# Designing a minibinder against a bacterial metallo-beta-lactamase domain protein

The target is a bacterial protein containing a metallo-beta-lactamase domain.

Target sequence: MHDFFCITVSPLQENCFVLYCNETKEAALIDAGDEPKQILAAVRAQGLVPKLLLATHAHVDHISAVAAIQAELELPFLVHERELPILGMLTASQSFYGFGDQKTPKISGYLKAGEEVALGKLKIQVIETPGHTPGGVCLKVGNDLFTGDTLFAYSIGRTDLPGGNTSQLMESIKTQLLVLDSQTQVHPGHGPSSSIGAEIKRNPFLQGLA

Starting binder sequence: SALKFFQDEKEQFFKIAKSGNQSKKMKKKAVKYLEKLAEVAAEYEEDPEIKEFLKEFKKELKKLKKEVQ

Every structure and effect described here is computed rather than measured.

## The helical face around target M89 and F96

The first variant carries K29Q, which on this prediction would make binding no different. In the starting design, binder K29 lies on helix 2, rests against target F96 and hydrogen-bonds to its backbone. Glutamine keeps the packing without the bond, suggesting that the bond contributes little. The starting design remains the current lead.

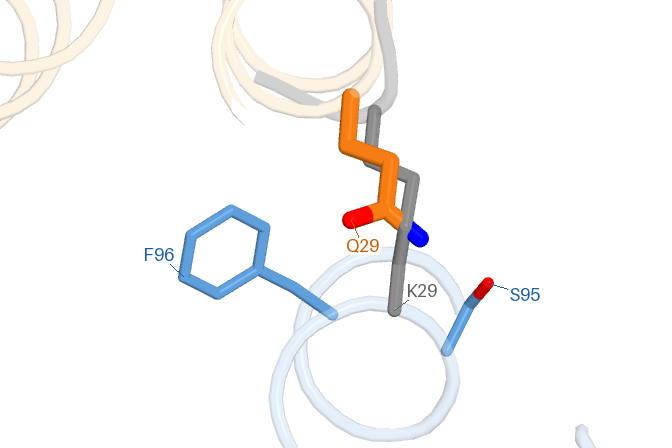
K29Q beside target S95 and F96, with the old side chain gray, the new one orange and target residues blue. The close-ups each come from a single predicted structure, whose polar contacts are dashed; the discussion ignores those that don't recur across predictions.

With A30K and Y33L, the design is predicted to be a weaker binder than the current lead. Lysine reaches target F96, which alanine only grazed. However, binder Y33 had covered target M89, A92 and S93 and hydrogen-bonded to S93, whereas leucine meets only A92 and F96. Binder F13 also leaves F96, and K29 loses its backbone bond. These losses may outweigh the new packing, although neither edit is isolated. Both are discarded.

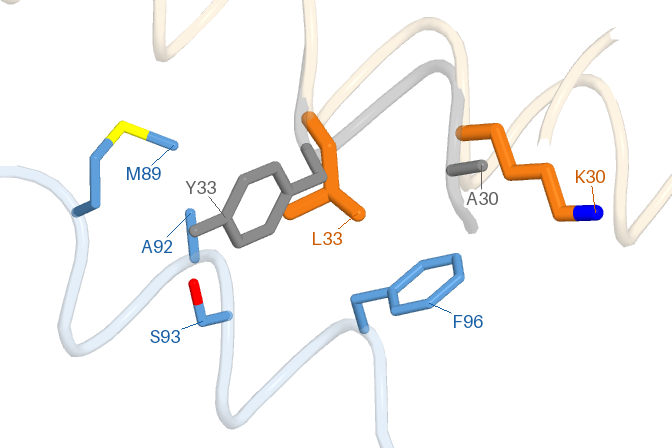
A30K and Y33L with target M89, A92, S93 and F96.

## Helix 1 and the target's P162 loop

For the D8N variant, the predicted strength of binding shrinks. Binder D8, on helix 1, sits against target P162 and hydrogen-bonds to the backbone of G163, while asparagine only brushes both. The two side chains are similar in size, so the carboxylate may be what suits this loop. D8 stays.

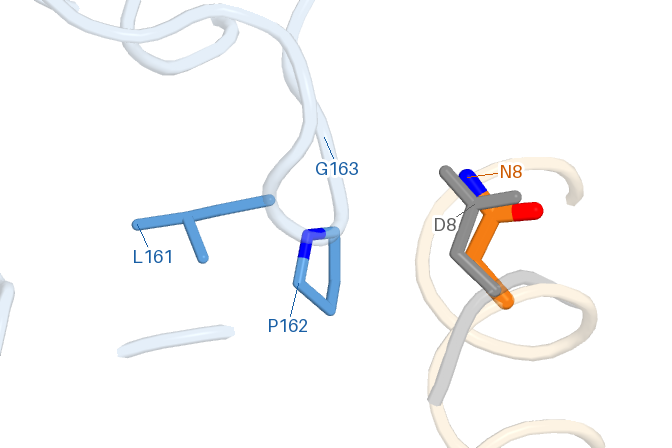
D8N with target L161, P162 and G163.

Together, E9M and F13L would make predicted binding much weaker. Methionine preserves the glutamate's contact with target P162 and adds M89. Leucine, though, loses the phenylalanine's hold on target F96, and binder I16 comes away from that ring too. Loss of this hydrophobic cluster is a plausible cause, but E9M may share responsibility. The pair is dropped.

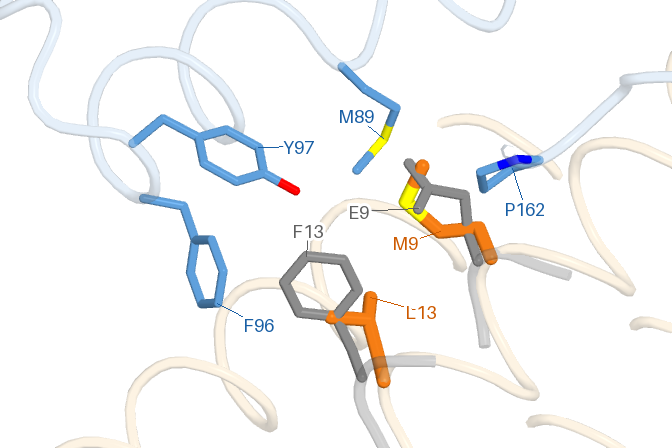
E9M and F13L with target M89, F96, Y97 and P162.

A variant combining K4E and F6Q is expected to be a far weaker binder. In the current lead, binder K4 skims target G163 and G164, and F6 lies against P85. The variant cannot be placed reliably on the target, so its contacts are unknown. Either the charge reversal or the exchange of a ring for a polar amide could be responsible, and neither is kept.

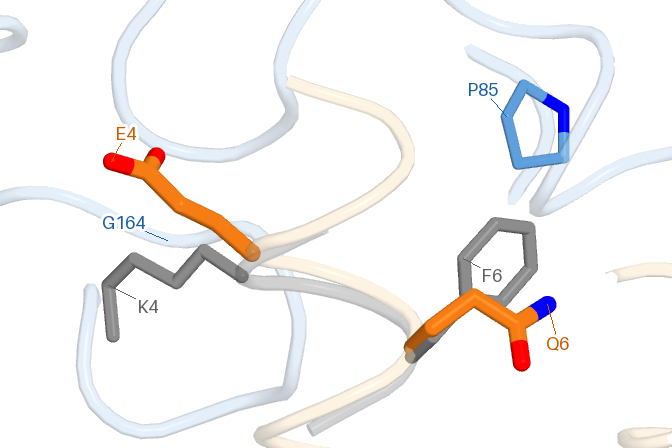
K4E and F6Q with target P85 and G164.

## Packing along target P85 to S93

With Y33L and K36N, both on helix 2, computed binding strength falls sharply. Leucine touches target M89, A92 and F96 but gives up the tyrosine's packing and hydrogen bond at S93. Asparagine retains the lysine's contacts with M89 and A92, though with less aliphatic surface to offer. Shortening two neighbouring side chains may leave this helix poorly covered. The current lead is unchanged.

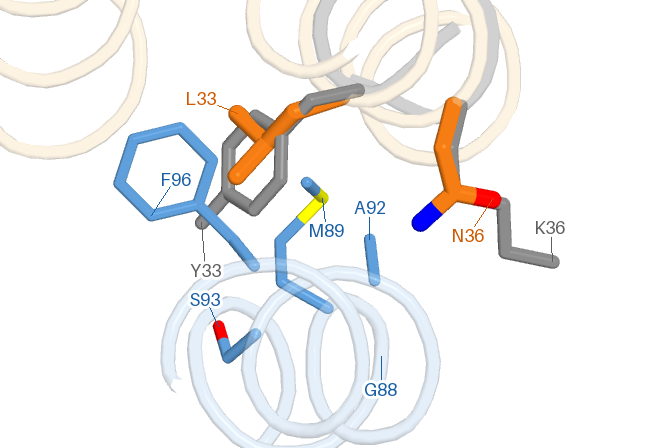
Y33L and K36N with target G88, M89, A92, S93 and F96.

On this prediction, F6I would weaken binding. Binder F6 rests on target P85, whereas isoleucine finds no stable contact. Aromatic rings stack well on proline, and the shorter, branched side chain apparently cannot bridge the gap. F6 is retained.

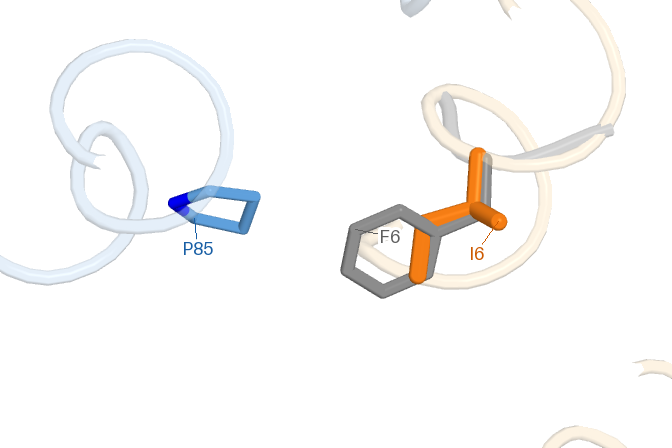
F6I beside target P85.

The A2P variant is predicted to be a stronger binder than the current lead. In the loop preceding helix 1, alanine hardly reaches target P85, but proline settles against it. The ring adds nonpolar contact and may also stiffen the binder's N-terminus. This variant becomes the current lead.

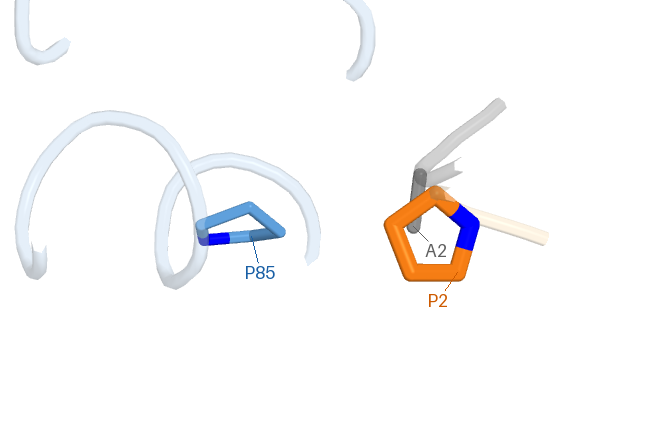
A2P beside target P85.

## Contacts across both binder helices

For the variant with D8Y and K29L, expected binding strength declines. Like the aspartate, tyrosine packs on target P162, and it adds L161 and a hydrogen bond to the backbone of D160. Binder F5, however, loses target G163, while leucine at 29 keeps the F96 packing without the backbone bond. Since K29Q sheds that bond harmlessly, suspicion falls on the bulky tyrosine, without proof. Neither edit is adopted.

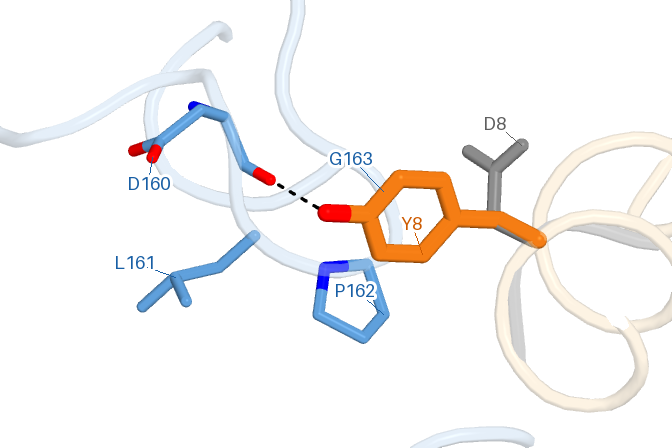
D8Y with target D160, L161, P162 and G163.

Introducing F6Y and Y33F would make binding weaker, as modelled. Tyrosine at 6 still meets target P85, and phenylalanine at 33 still covers M89, A92 and S93, but lacks the hydroxyl that bonds to S93. That bond may matter, although the new hydroxyl at 6 could carry its own cost. Both edits are set aside.

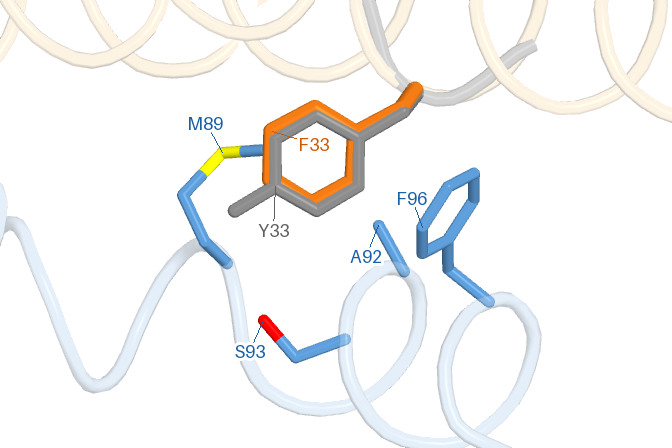
Y33F with target M89, A92, S93 and F96.

The F5L variant is predicted to bind about as effectively as the current lead. Binder F5 spans the target's helix (P85, I86, M89) and loop (P162, G163). Leucine keeps all of these except M89, and binder K29 loses its bond to target F96. A smaller hydrophobic residue thus seems adequate here, but with no gain, it is not carried forward.

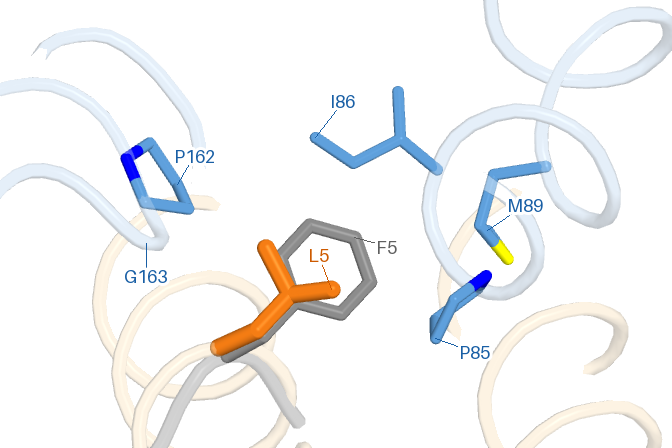
F5L with target P85, I86, M89, P162 and G163.

With L37M and Y44T on helix 2, the predicted strength of binding diminishes. Methionine contacts target M89 just as leucine does, but threonine loses the tyrosine's contact with P85. Binder K4 gains a hydrogen bond to the backbone of target G164, evidently without making up the difference. Removing another ring from P85 is the likelier cause, though it is not tested alone. The pair is rejected.

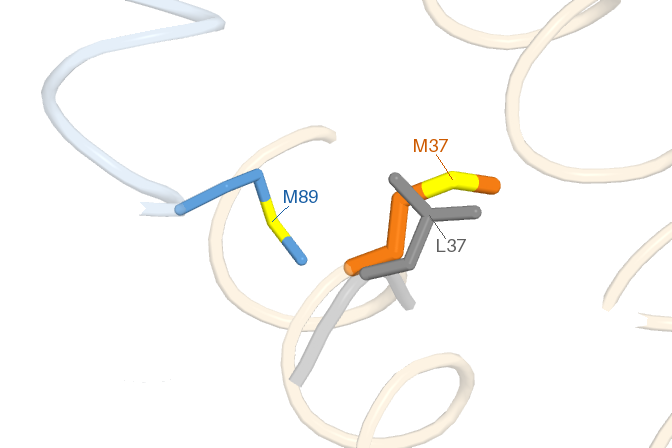
L37M beside target M89.

On this prediction, E9R with L37M would make binding far weaker. Arginine still lies against target P162 and methionine against M89, but binder F6 comes off P85. The long, positively charged arginine may shift helix 1, although L37M, shared with the previous variant, could also contribute. The current lead stands.

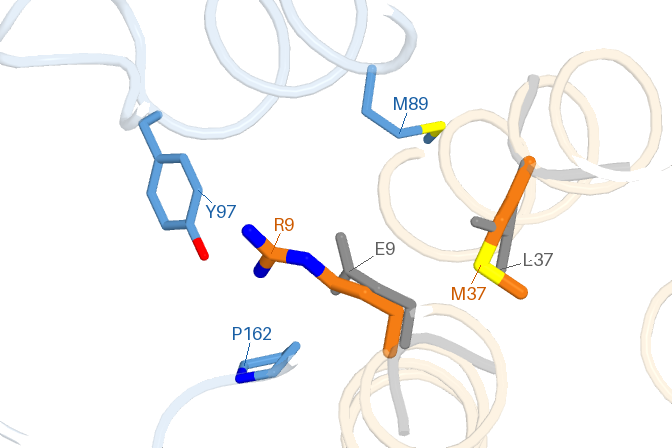
E9R and L37M with target M89, Y97 and P162.

## The helix–loop junction and the edge at target F96

With F5Y, the design is expected to be a stronger binder. Tyrosine touches the same target residues as phenylalanine (P85, I86, M89, P162 and G163) and forms no new hydrogen bond. The contacts therefore do not explain the gain, though the slightly larger side chain may fill the junction more closely. F5Y joins A2P in the current lead.

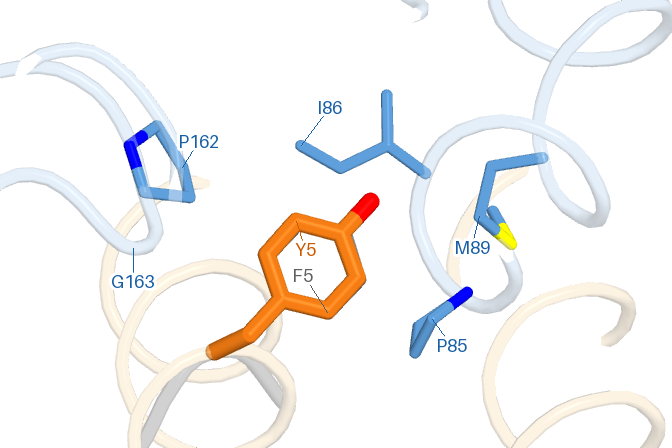
F5Y with target P85, I86, M89, P162 and G163.

For the variant with S19N and M26T, predicted binding strength grows. Binder position 19, in the loop between helices 1 and 2, makes no lasting target contact before or after. On helix 2, threonine only grazes target F96, where methionine had packed. The contacts cannot account for the improvement, which may arise within the binder and belongs to the pair. Both edits enter the current lead.

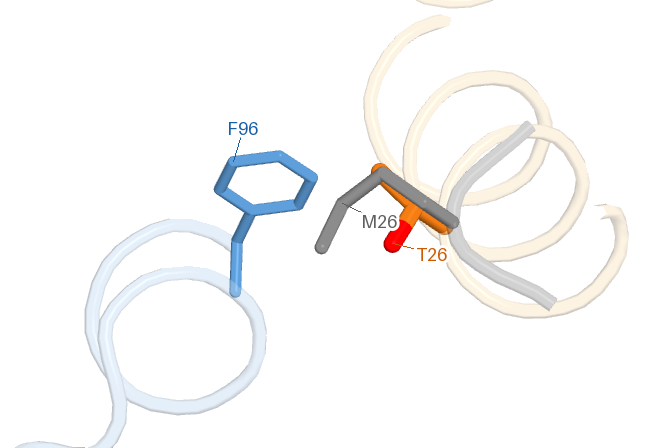
M26T beside target F96.

## Target G88 and the surrounding surface

Combining K36H and K51A would leave predicted binding about the same. Histidine keeps the lysine's packing on target M89 and A92 and adds a hydrogen bond to the backbone of G88. Meanwhile, binder K4 and Y33 lose their bonds to target G164 and S93. Position 51, on helix 3, has no persistent target contact as either residue. The pair is not retained.

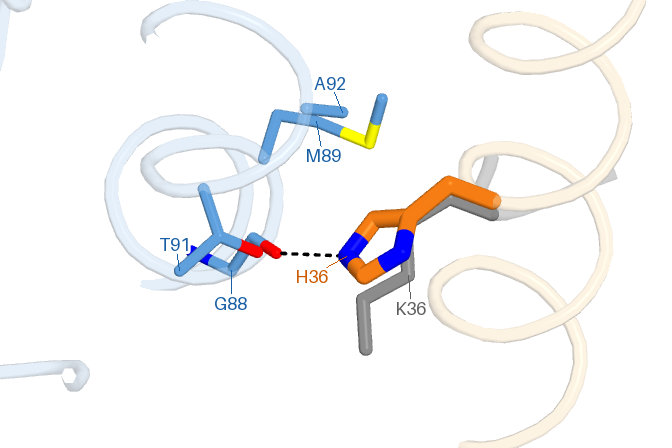
K36H with target G88, M89, T91 and A92.

Alone, K36H gives a design predicted to bind much more weakly than the current lead. Histidine again packs on target M89 and A92 and bonds to the G88 backbone, so its contacts do not explain the drop. The comparison suggests that K51A compensates indirectly, or that the prediction is sensitive to small changes here. K36 remains.

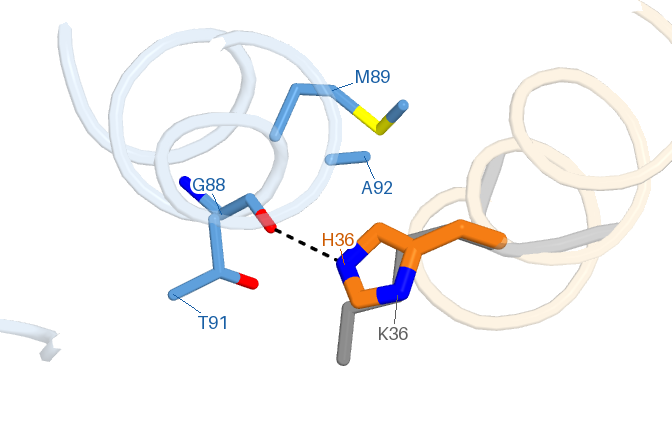
K36H alone with target G88, M89, T91 and A92.

For the Y5R variant, computed binding strength drops steeply. Arginine keeps target I86, P162 and G163 and hydrogen-bonds to the P162 backbone, but abandons P85 and M89. Binder K4 and D8 lose their bonds to the target loop, and Q12 loses its packing on P162. A charged group probably suits this largely nonpolar junction poorly and unsettles its neighbours. Y5 is kept.

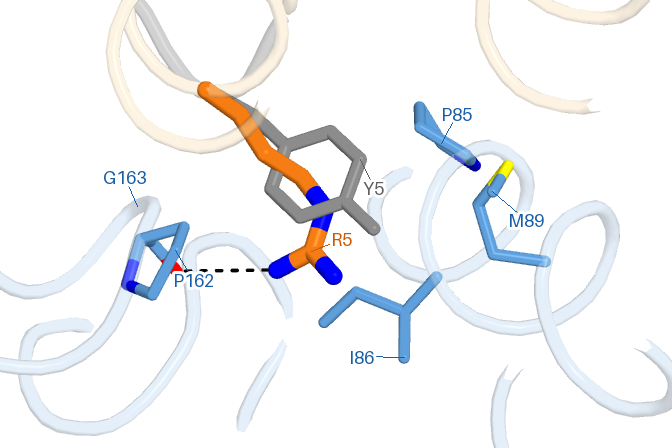
Y5R with target P85, I86, M89, P162 and G163.

## What the target favors

The best design carries A2P, F5Y, S19N and M26T. It has a confidently modelled interface and is predicted to bind far more strongly than the starting design.

Final binder sequence: SPLKYFQDEKEQFFKIAKNGNQSKKTKKKAVKYLEKLAEVAAEYEEDPEIKEFLKEFKKELKKLKKEVQ

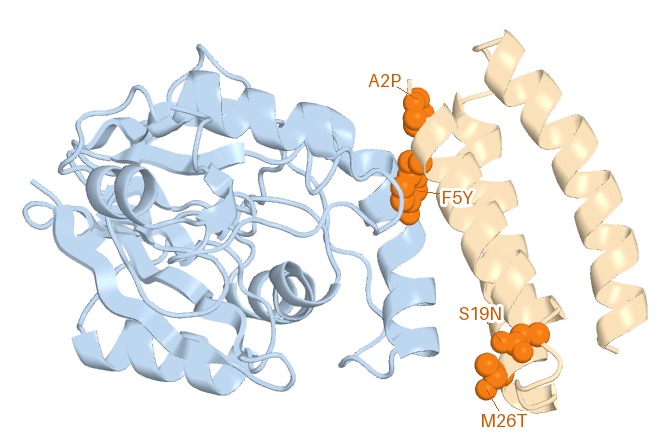
The final complex, with the target pale blue, the binder pale orange and side chains that differ from the start as orange spheres.

The predictions favor a hydrophobic residue at binder position 5, between the target's helix and its P162 loop: tyrosine does best, leucine matches phenylalanine, and arginine is to be avoided. They also favor rings around target P85, supplied by binder P2, F6 and Y44, with the clearest evidence at positions 2 and 6.

Along the target's helical face, the favored arrangement keeps binder K36, L37 and V40 over M89, Y33 bonded to S93, and F13 and I16 against F96. Support for Y33 and F13 comes only from paired edits, while I16 and V40 are never varied. Position 29 accepts glutamine as well as lysine.

At the target's loop, the predictions prefer aspartate at binder position 8, and tentatively the original K4 and E9. They discourage shortening the aromatic side chains or trading established packing for a new backbone hydrogen bond, since added bonds alone do not make a better predicted binder of this target.